Engineer: What surface of the target does the binder cover?

Analyst: A largely hydrophobic patch of strands and neighboring loops on proteasome assembly chaperone 4 from Glomeromycetes. The structures and binding effects discussed here are computed predictions, not laboratory measurements.

Engineer: The target sequence is MPSEPTTPLCKVYNSTHLFINQKVLFQITTFEDSAFIWVGVAENEVLGNLAVAMPPISSRNNNNNIKASATTILTKDLTETSKQFGQKLATKFKKQFFVSFNLPSNADQMMFSFAEKKVISMINEIWIP

The starting design, a 93-residue minibinder, is SKLSRLQLQALLAIVIALAAIASGGEPIDIDADALIDKVRTKEEFEDAVVEVLKKLSDEVIRRLSERPIFRSAAELLKENGIDFEELIRRAQS

In silico complex, binder last:
């Protein structure tokens, strides 16, 4: 009876990108079938909230099994950005994501879009099909 | 308040991610997905955290404790009834 688990490699990917005059920090930690995504800004590296997104469930071919489910696990405010982004990632990549998305409260939609695009770009480089 | 299974699993993923960061990106000998999947209770979560911490040298644990993001995570855990410093003590004893 086999009893030895696969020993997965936990890998950390970091990048820093400027949005106008704001340094945005990205940390992705990959596991075998999931990833932890942290996004923050320089000089305020906090873990302000946490959401989890589960990959879409594929059942009988007649079902529209399309969007991942996501839920806010912990938050220090009422933002939904970690949940919304987690749902997008799990839907697109068909994996579980733990997302902590920590842009300033005054961040506009362009800053959010910038950060989301950078995360997706990093994931595409990590999980080349 | 009482943490759900999903919340416990997410918090464990955070602990594993922070441990990997503190290890400088070096591999940690842990099947993270399997460990996360089996957690159902606060006690199983705490045991899993201790298992993760035991894979780390005292130096890596020190580096983990010095990071601002670790302090933020420890505060989140404490707000949910989990004393991360106690788990470190268990791992090192």
């Amino acid at each position: 009876m086999p009893s030895e688990p696969t020993t997965p490699l936990c890998k950390v990917y970091n990048s820093t990108h400027l949005f106008i005059n704001q340094k945005v920090l990205f940390q992705i930690t990959t596991f075998e079938d999931s990833a932890f995504i942290w996004v923050g800004v320089a000089e305020n590296e906090v873990l302000g909230n946490l959401a989890v997104a589960m990959p879409p469930i594929s059942s009988r071919n007649n079902n529209n099994n399309i969007k991942a489910s996501a839920t806010t696990i912990l938050t220090k405010d009422l933002t939904e950005t970690s949940k919304q982004f987690g749902q997008k990632l799990a839907t697109k990549f068909k994996k579980q994501f733990f997302v902590s998305f920590n842009l300033p409260s005054n961040a506009d939609q362009m800053m959010f879009s910038f950060a989301e695009k950078k995360v997706i770009s990093m994931i595409n480089e990590i999980w080349i099909p | 308040s009482k943490l759900s299974r999903l919340q416990l699993q997410a918090l464990l993923a955070i602990v594993i991610a922070l441990a990997a960061i503190a290890s400088g990106g070096e591999p940690i000998d842990i099947d993270a997905d399997a460990l996360i999947d089996k957690v159902r209770t606060k006690e199983e979560f705490e045991d899993a955290v201790v298992e993760v911490l035991k894979k780390l040298s005292d130096e890596v644990i020190r580096r983990l404790s010095e990071r601002p993001i670790f302090r933020s995570a420890a505060e989140l855990l404490k707000e949910n009834g989990i004393d991360f410093e106690e788990l470190i003590r268990r791992a090192q004893s």

How does it sit?

Analyst: Its helix 1 lies across the target's Ile73, Phe98, Phe36 and Val12. Helix 2 meets the target's loop around Phe31, while helix 5 covers the target's Trp38, Leu47 and Leu74.

Engineer: What does N80H do in helix 5?

Analyst: The predicted effect is negative. The binder's Asn80 only grazes the target's Leu74, and with histidine there is no reliable binding pose. The ring may be awkward at this edge, but that is a guess.

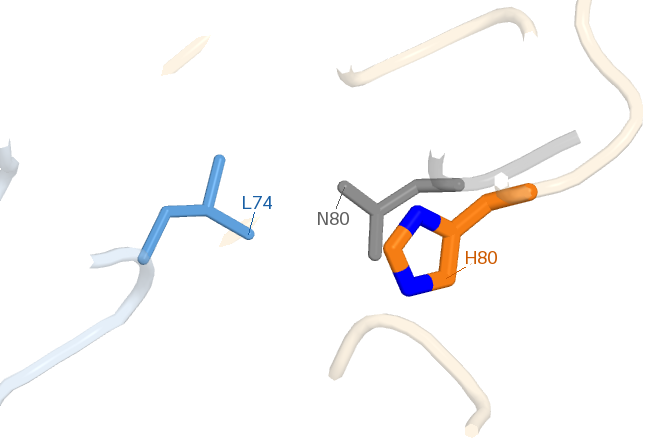
N80H overlaid on the earlier pose near the target's Leu74, with the old side chain gray, the new one orange and target residues blue. Dashes in these pictures mark polar contacts in a single prediction; only those that persist from model to model count as bonds in the text.

Engineer: And A10L, in helix 1?

Analyst: Predicted binding is weaker. The binder's Ala10 rests against the target's Ile73 and Phe98, whereas the leucine candidate cannot be placed with confidence. The likely reason is that the helix approaches too closely here for a larger side chain.

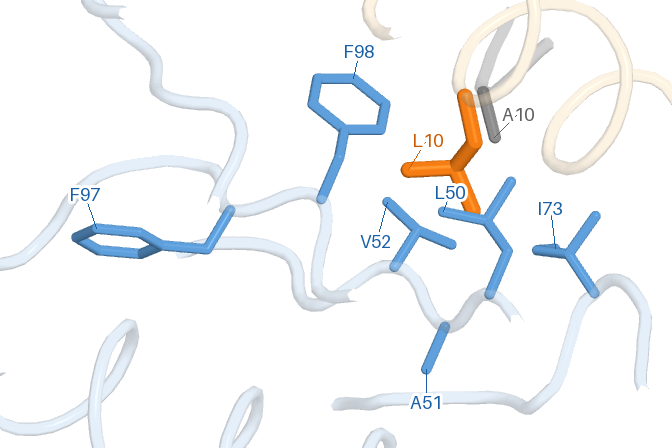
A10L overlaid on the earlier pose, with target residues including Leu50, Val52, Ile73 and Phe98.

Engineer: How about I36L, in helix 2?

Analyst: Its predicted effect is positive, and this candidate becomes the running best. Neither side chain holds a steady target contact here, and the binder's Asp33 stops packing against the target's Asp33. Leucine generally suits helices better than isoleucine, so the benefit may be indirect.

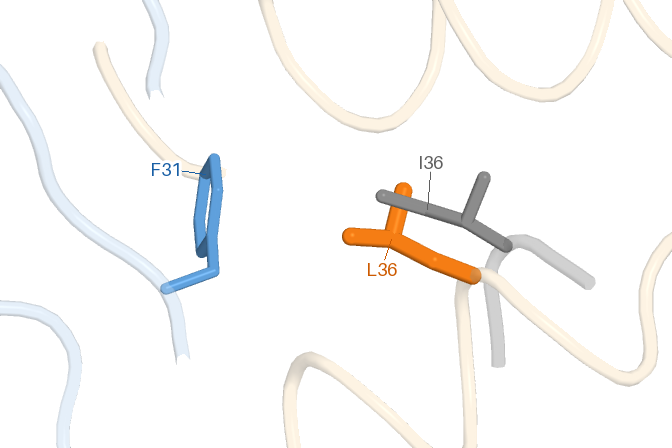
I36L beside the target's Phe31.

Engineer: What happens with A73V, in helix 5?

Analyst: Predicted binding gets weaker. The binder's Ala73 lightly brushes the target's Leu47, and valine leaves the pose uncertain. Its branched side chain could crowd the interface or unsettle the helix.

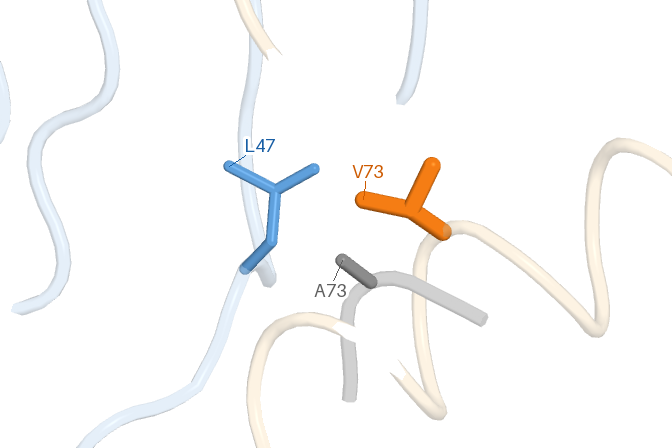
A73V beside the target's Leu47.

Engineer: What about I14V, in helix 1?

Analyst: Predicted binding is stronger, so the change joins I36L in the running best. Valine keeps isoleucine's contacts with the target's Phe36, Leu47 and Leu50. Meanwhile, the binder's Leu36 reaches the target's Phe98, and its Ile69 gains a backbone hydrogen bond with the target's Glu45. Trimming a carbon may let the binder settle more comfortably.

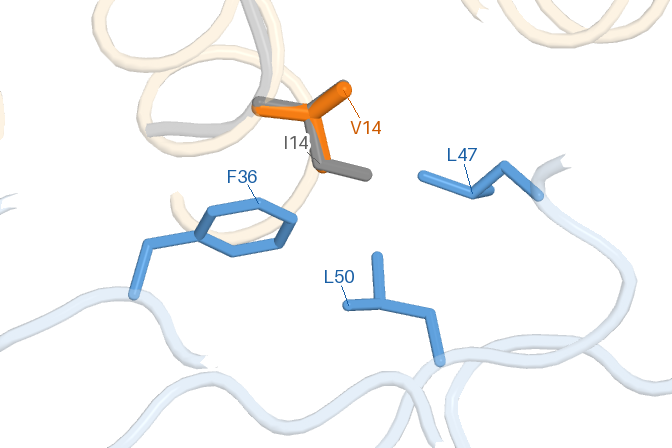
I14V among the target's Phe36, Leu47 and Leu50.

Engineer: Suppose Q7L and V14I come together in helix 1?

Analyst: The predicted effect is strongly negative. Leucine, like glutamine, lies against the target's Ile73, and the restored isoleucine touches the same residues as valine. The binder's Ala13 loses the target's Phe31. Undoing the earlier gain may contribute, but the contacts do not explain so large a drop, and neither change can be assigned it alone.

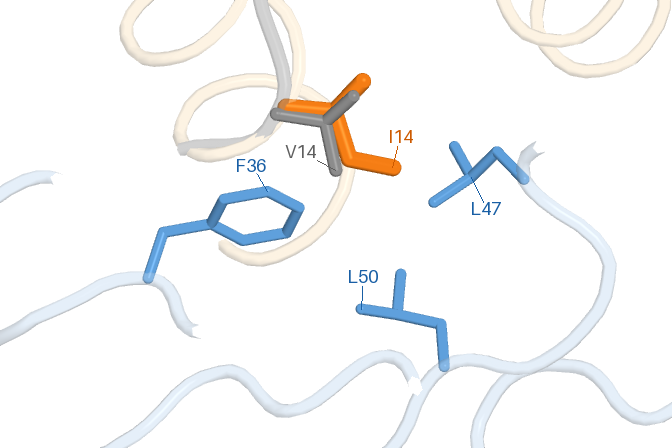
V14I with the target's Phe36, Leu47 and Leu50.

Engineer: And A17L in helix 1, with E26D in the following loop?

Analyst: That pair gives weaker predicted binding. Leucine keeps alanine's contact with the target's Phe36 but trades Thr29 for Gln27, while neither acid at binder position 26 has a steady partner. The binder's Ala13, Ile21 and Leu36 lose the target's Phe31, Val12 and Phe98, respectively. That suggests a shifted fit, though the changes are not separated.

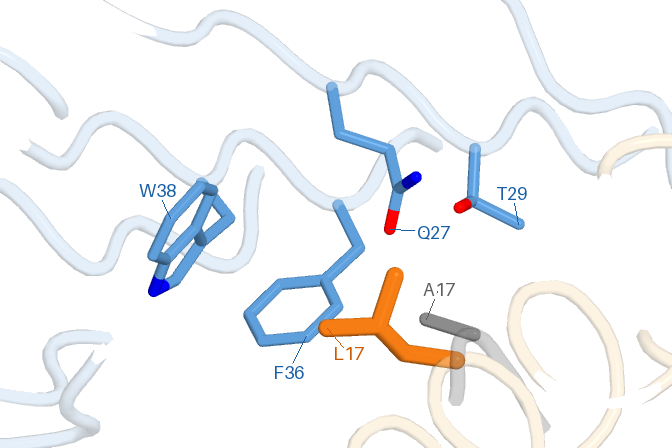
A17L near the target's Gln27, Thr29, Phe36 and Trp38.

Engineer: What comes of D31T, just before helix 2, together with L36A?

Analyst: A negative predicted effect. Threonine only skims the target's Pro8, which aspartate rests against, and alanine gives up leucine's contacts with the target's Phe31 and Phe98. The binder's Ala10 also loses the target's Leu50, and its Val14 loses Leu47. Reduced hydrophobic packing is a plausible cause, though either change could contribute.

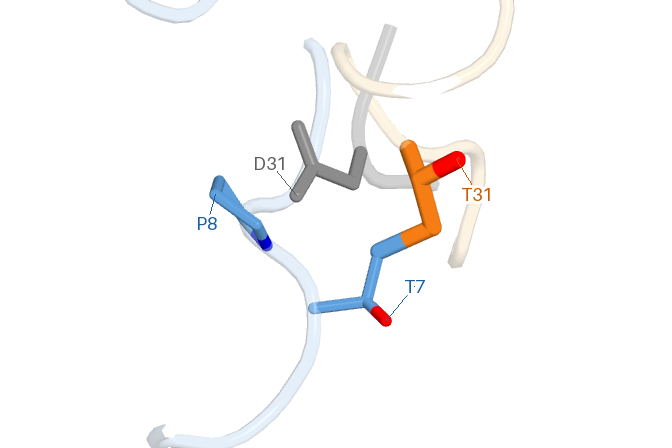
D31T near the target's Thr7 and Pro8.

Engineer: What does I28L do in that same loop?

Analyst: Predicted binding is essentially unchanged, and the running best keeps isoleucine. Both residues hydrogen-bond backbone to backbone with the target's Cys10, an interaction that needs no particular side chain.

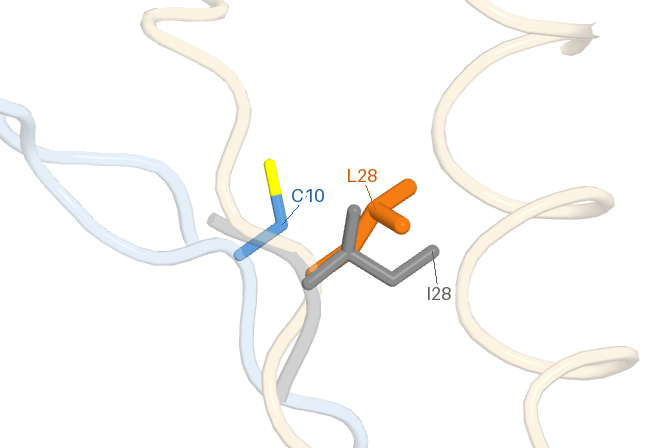
I28L beside the target's Cys10.

Engineer: How do Q7E and I21N fare together in helix 1?

Analyst: Predicted binding is much stronger, and both enter the running best. Glutamate keeps glutamine's packing against the target's Ile73. Isoleucine lies against the target's Val12 and Gln27; asparagine retains Val12 and hydrogen-bonds to Asn14 and Gln27. Its amide, both donor and acceptor, seems well matched to those polar neighbors.

Elsewhere, the binder's Ile69 gains packing against the target's Glu45, and its Asp33 moves away from the like charge of the target's Asp33, though its Leu36 loses the target's Phe98. The gain belongs to the pair of changes.

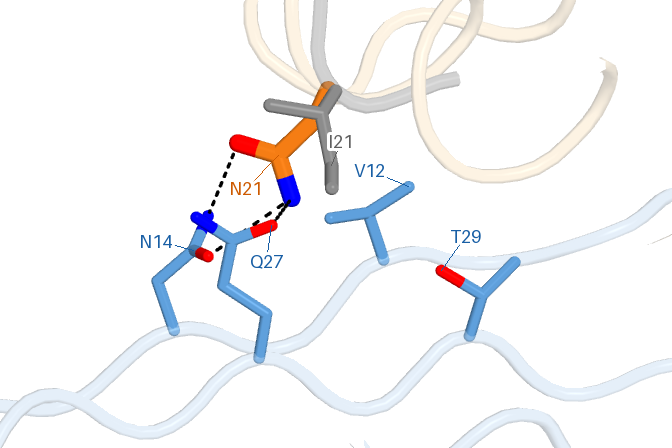
I21N among the target's Val12, Asn14, Gln27 and Thr29.

Engineer: What about D29P, in the loop after helix 1?

Analyst: Here the predicted effect is negative. Neither residue has a steady target contact, and the binder's Gln9 even gains a hydrogen bond to the target's Gln96. The contacts leave the result unexplained; proline may restrict the loop unfavorably.

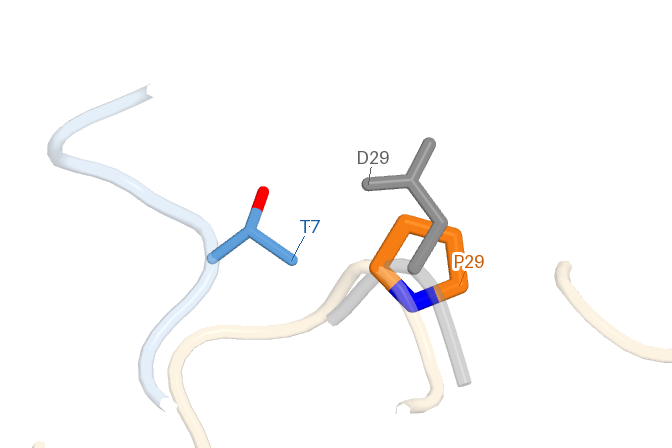
D29P near the target's Thr7.

Engineer: And N21F, in helix 1?

Analyst: Predicted binding is far weaker. Phenylalanine lies against the target's Asn14 and Gln27 but cannot make asparagine's hydrogen bonds, and it loses Val12. The binder's Arg67 gains a salt bridge with the target's Glu45, while its Ile69 stops packing there. Since this change stands alone, it supports a preference for a compact polar side chain over an aromatic ring.

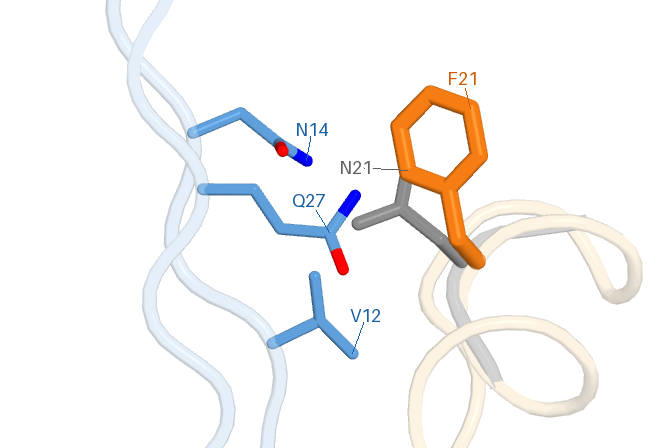
N21F with the target's Val12, Asn14 and Gln27.

Engineer: What happens with V49G, in helix 3?

Analyst: The predicted effect is about neutral, so valine stays. Neither residue contacts the target steadily. The binder's Asn21 swaps its hydrogen bond to the target's Gln27 for packing, while its Pro27 touches the target's Lys11 and its Ile28 gains a backbone bond with the target's Cys10. These shifts may offset one another.

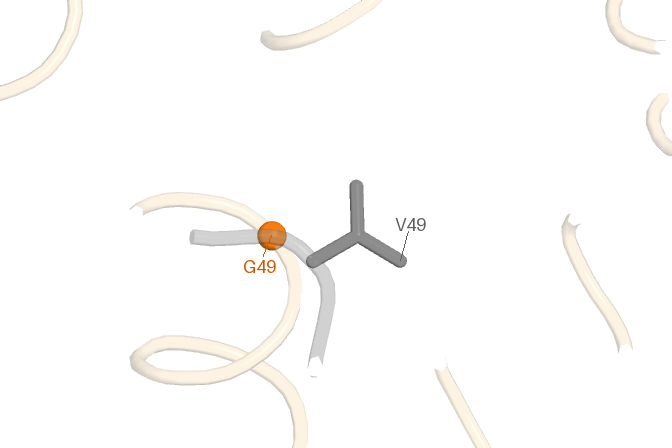
V49G, with no target residue close enough to be drawn.

Engineer: How about L6D and A17M, both in helix 1?

Analyst: Predicted binding stays about level, and neither is carried forward. Aspartate replaces leucine's packing on the target's Val52 with glancing contacts, and methionine keeps the target's Phe36 but loses Thr29. The binder's Asn21 bonds to the target's Thr29 instead of Asn14, its Ala13 gains the target's Phe36, and its Leu11 loses the target's Leu74. A long, flexible side chain can evidently fit at binder position 17, at least in this combination.

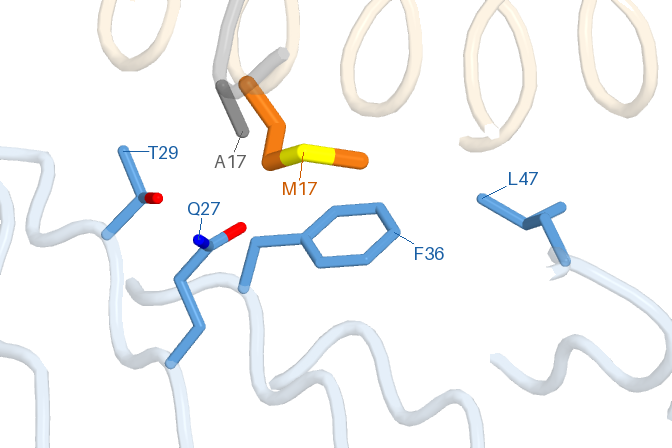
A17M near the target's Gln27, Thr29, Phe36 and Leu47.

Engineer: And A17T in helix 1, with L76D in helix 5?

Analyst: The predicted effect is sharply negative. Threonine keeps alanine's partners, adds the target's Gln27 and hydrogen-bonds to Thr29. Leucine lies against the target's Leu47, Leu74 and Lys76; aspartate keeps Leu74 and forms a salt bridge with Lys76, but loses Leu47.

Despite some new packing elsewhere, the binder's Leu11, Asn21 and Ile69 lose packing with the target's Leu74, Val12 and Glu45, respectively. Putting a charge among leucines may cost more than the new bonds repay, although threonine could share the blame.

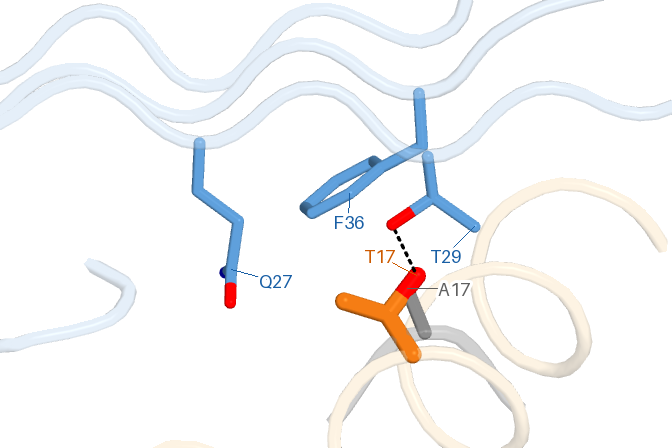
A17T among the target's Gln27, Thr29 and Phe36.

Engineer: What about N21Q in helix 1, with I69V in helix 5?

Analyst: Predicted binding hardly moves, so the running best stands. Glutamine keeps the hydrogen bond to the target's Asn14, merely packs against Gln27 and loses Val12. Valine preserves isoleucine's packing with the target's Trp38 and Glu45, along with the backbone bond to Glu45. The binder's Gln9 gains a hydrogen bond to the target's Gln96. Both changes conserve the chemistry, which probably explains the tolerance.

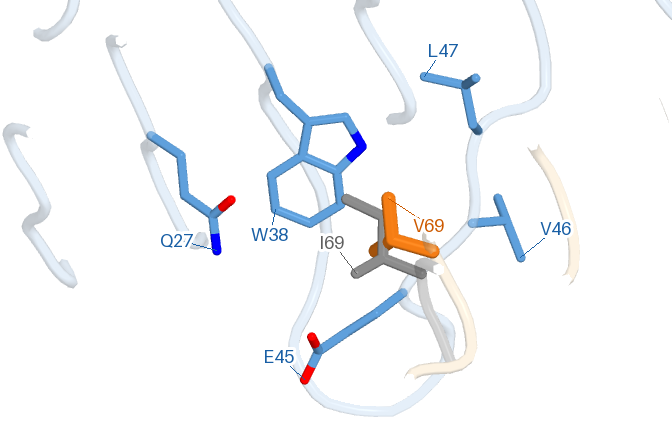
I69V near the target's Gln27, Trp38, Glu45, Val46 and Leu47.

Engineer: Which design comes out best overall?

Analyst: The one carrying Q7E, I14V, I21N and I36L. Its predicted binding is much stronger than the starting design's, and its interface is modelled with confidence.

Its sequence is SKLSRLELQALLAVVIALAANASGGEPIDIDADALLDKVRTKEEFEDAVVEVLKKLSDEVIRRLSERPIFRSAAELLKENGIDFEELIRRAQS

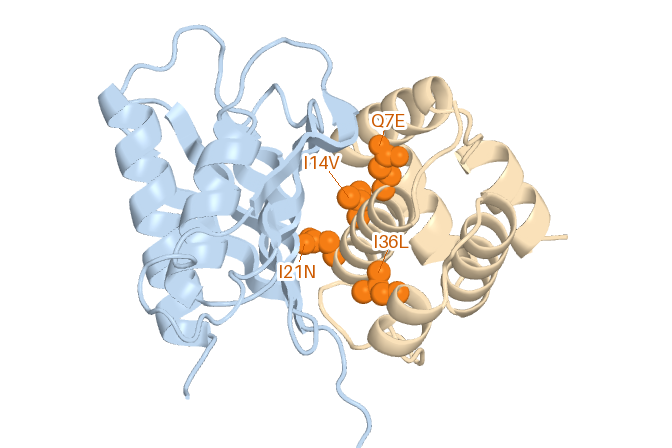
The whole final complex, with the target pale blue, the binder pale orange and side chains that differ from the start as orange spheres.

Engineer: So what does this target want from a binder?

Analyst: The predictions favor a close hydrophobic fit with a polar edge. On binder helix 1, that means a small Ala10 against the target's Ile73 and Phe98, Val14 against its Phe36 and Leu50, and an amide at position 21 facing its Asn14 and Gln27. The best design pairs Asn21 with Glu7 and keeps Ala17, though methionine there is tolerated alongside L6D.

On helix 2, they favor Leu36, which ends up against the target's Phe31. On helix 5, they favor a branched hydrophobic residue at position 69 over the target's Trp38, and Ala73 and Leu76 by the target's Leu47, whose backbone hydrogen-bonds to the binder's Ser72.

They disfavor leucine at binder position 10, valine at 73, phenylalanine at 21, proline at 29 and histidine at 80. With less certainty, because the changes come paired, they also argue against shrinking the binder's Leu36 or trading its Leu76 for a salt bridge.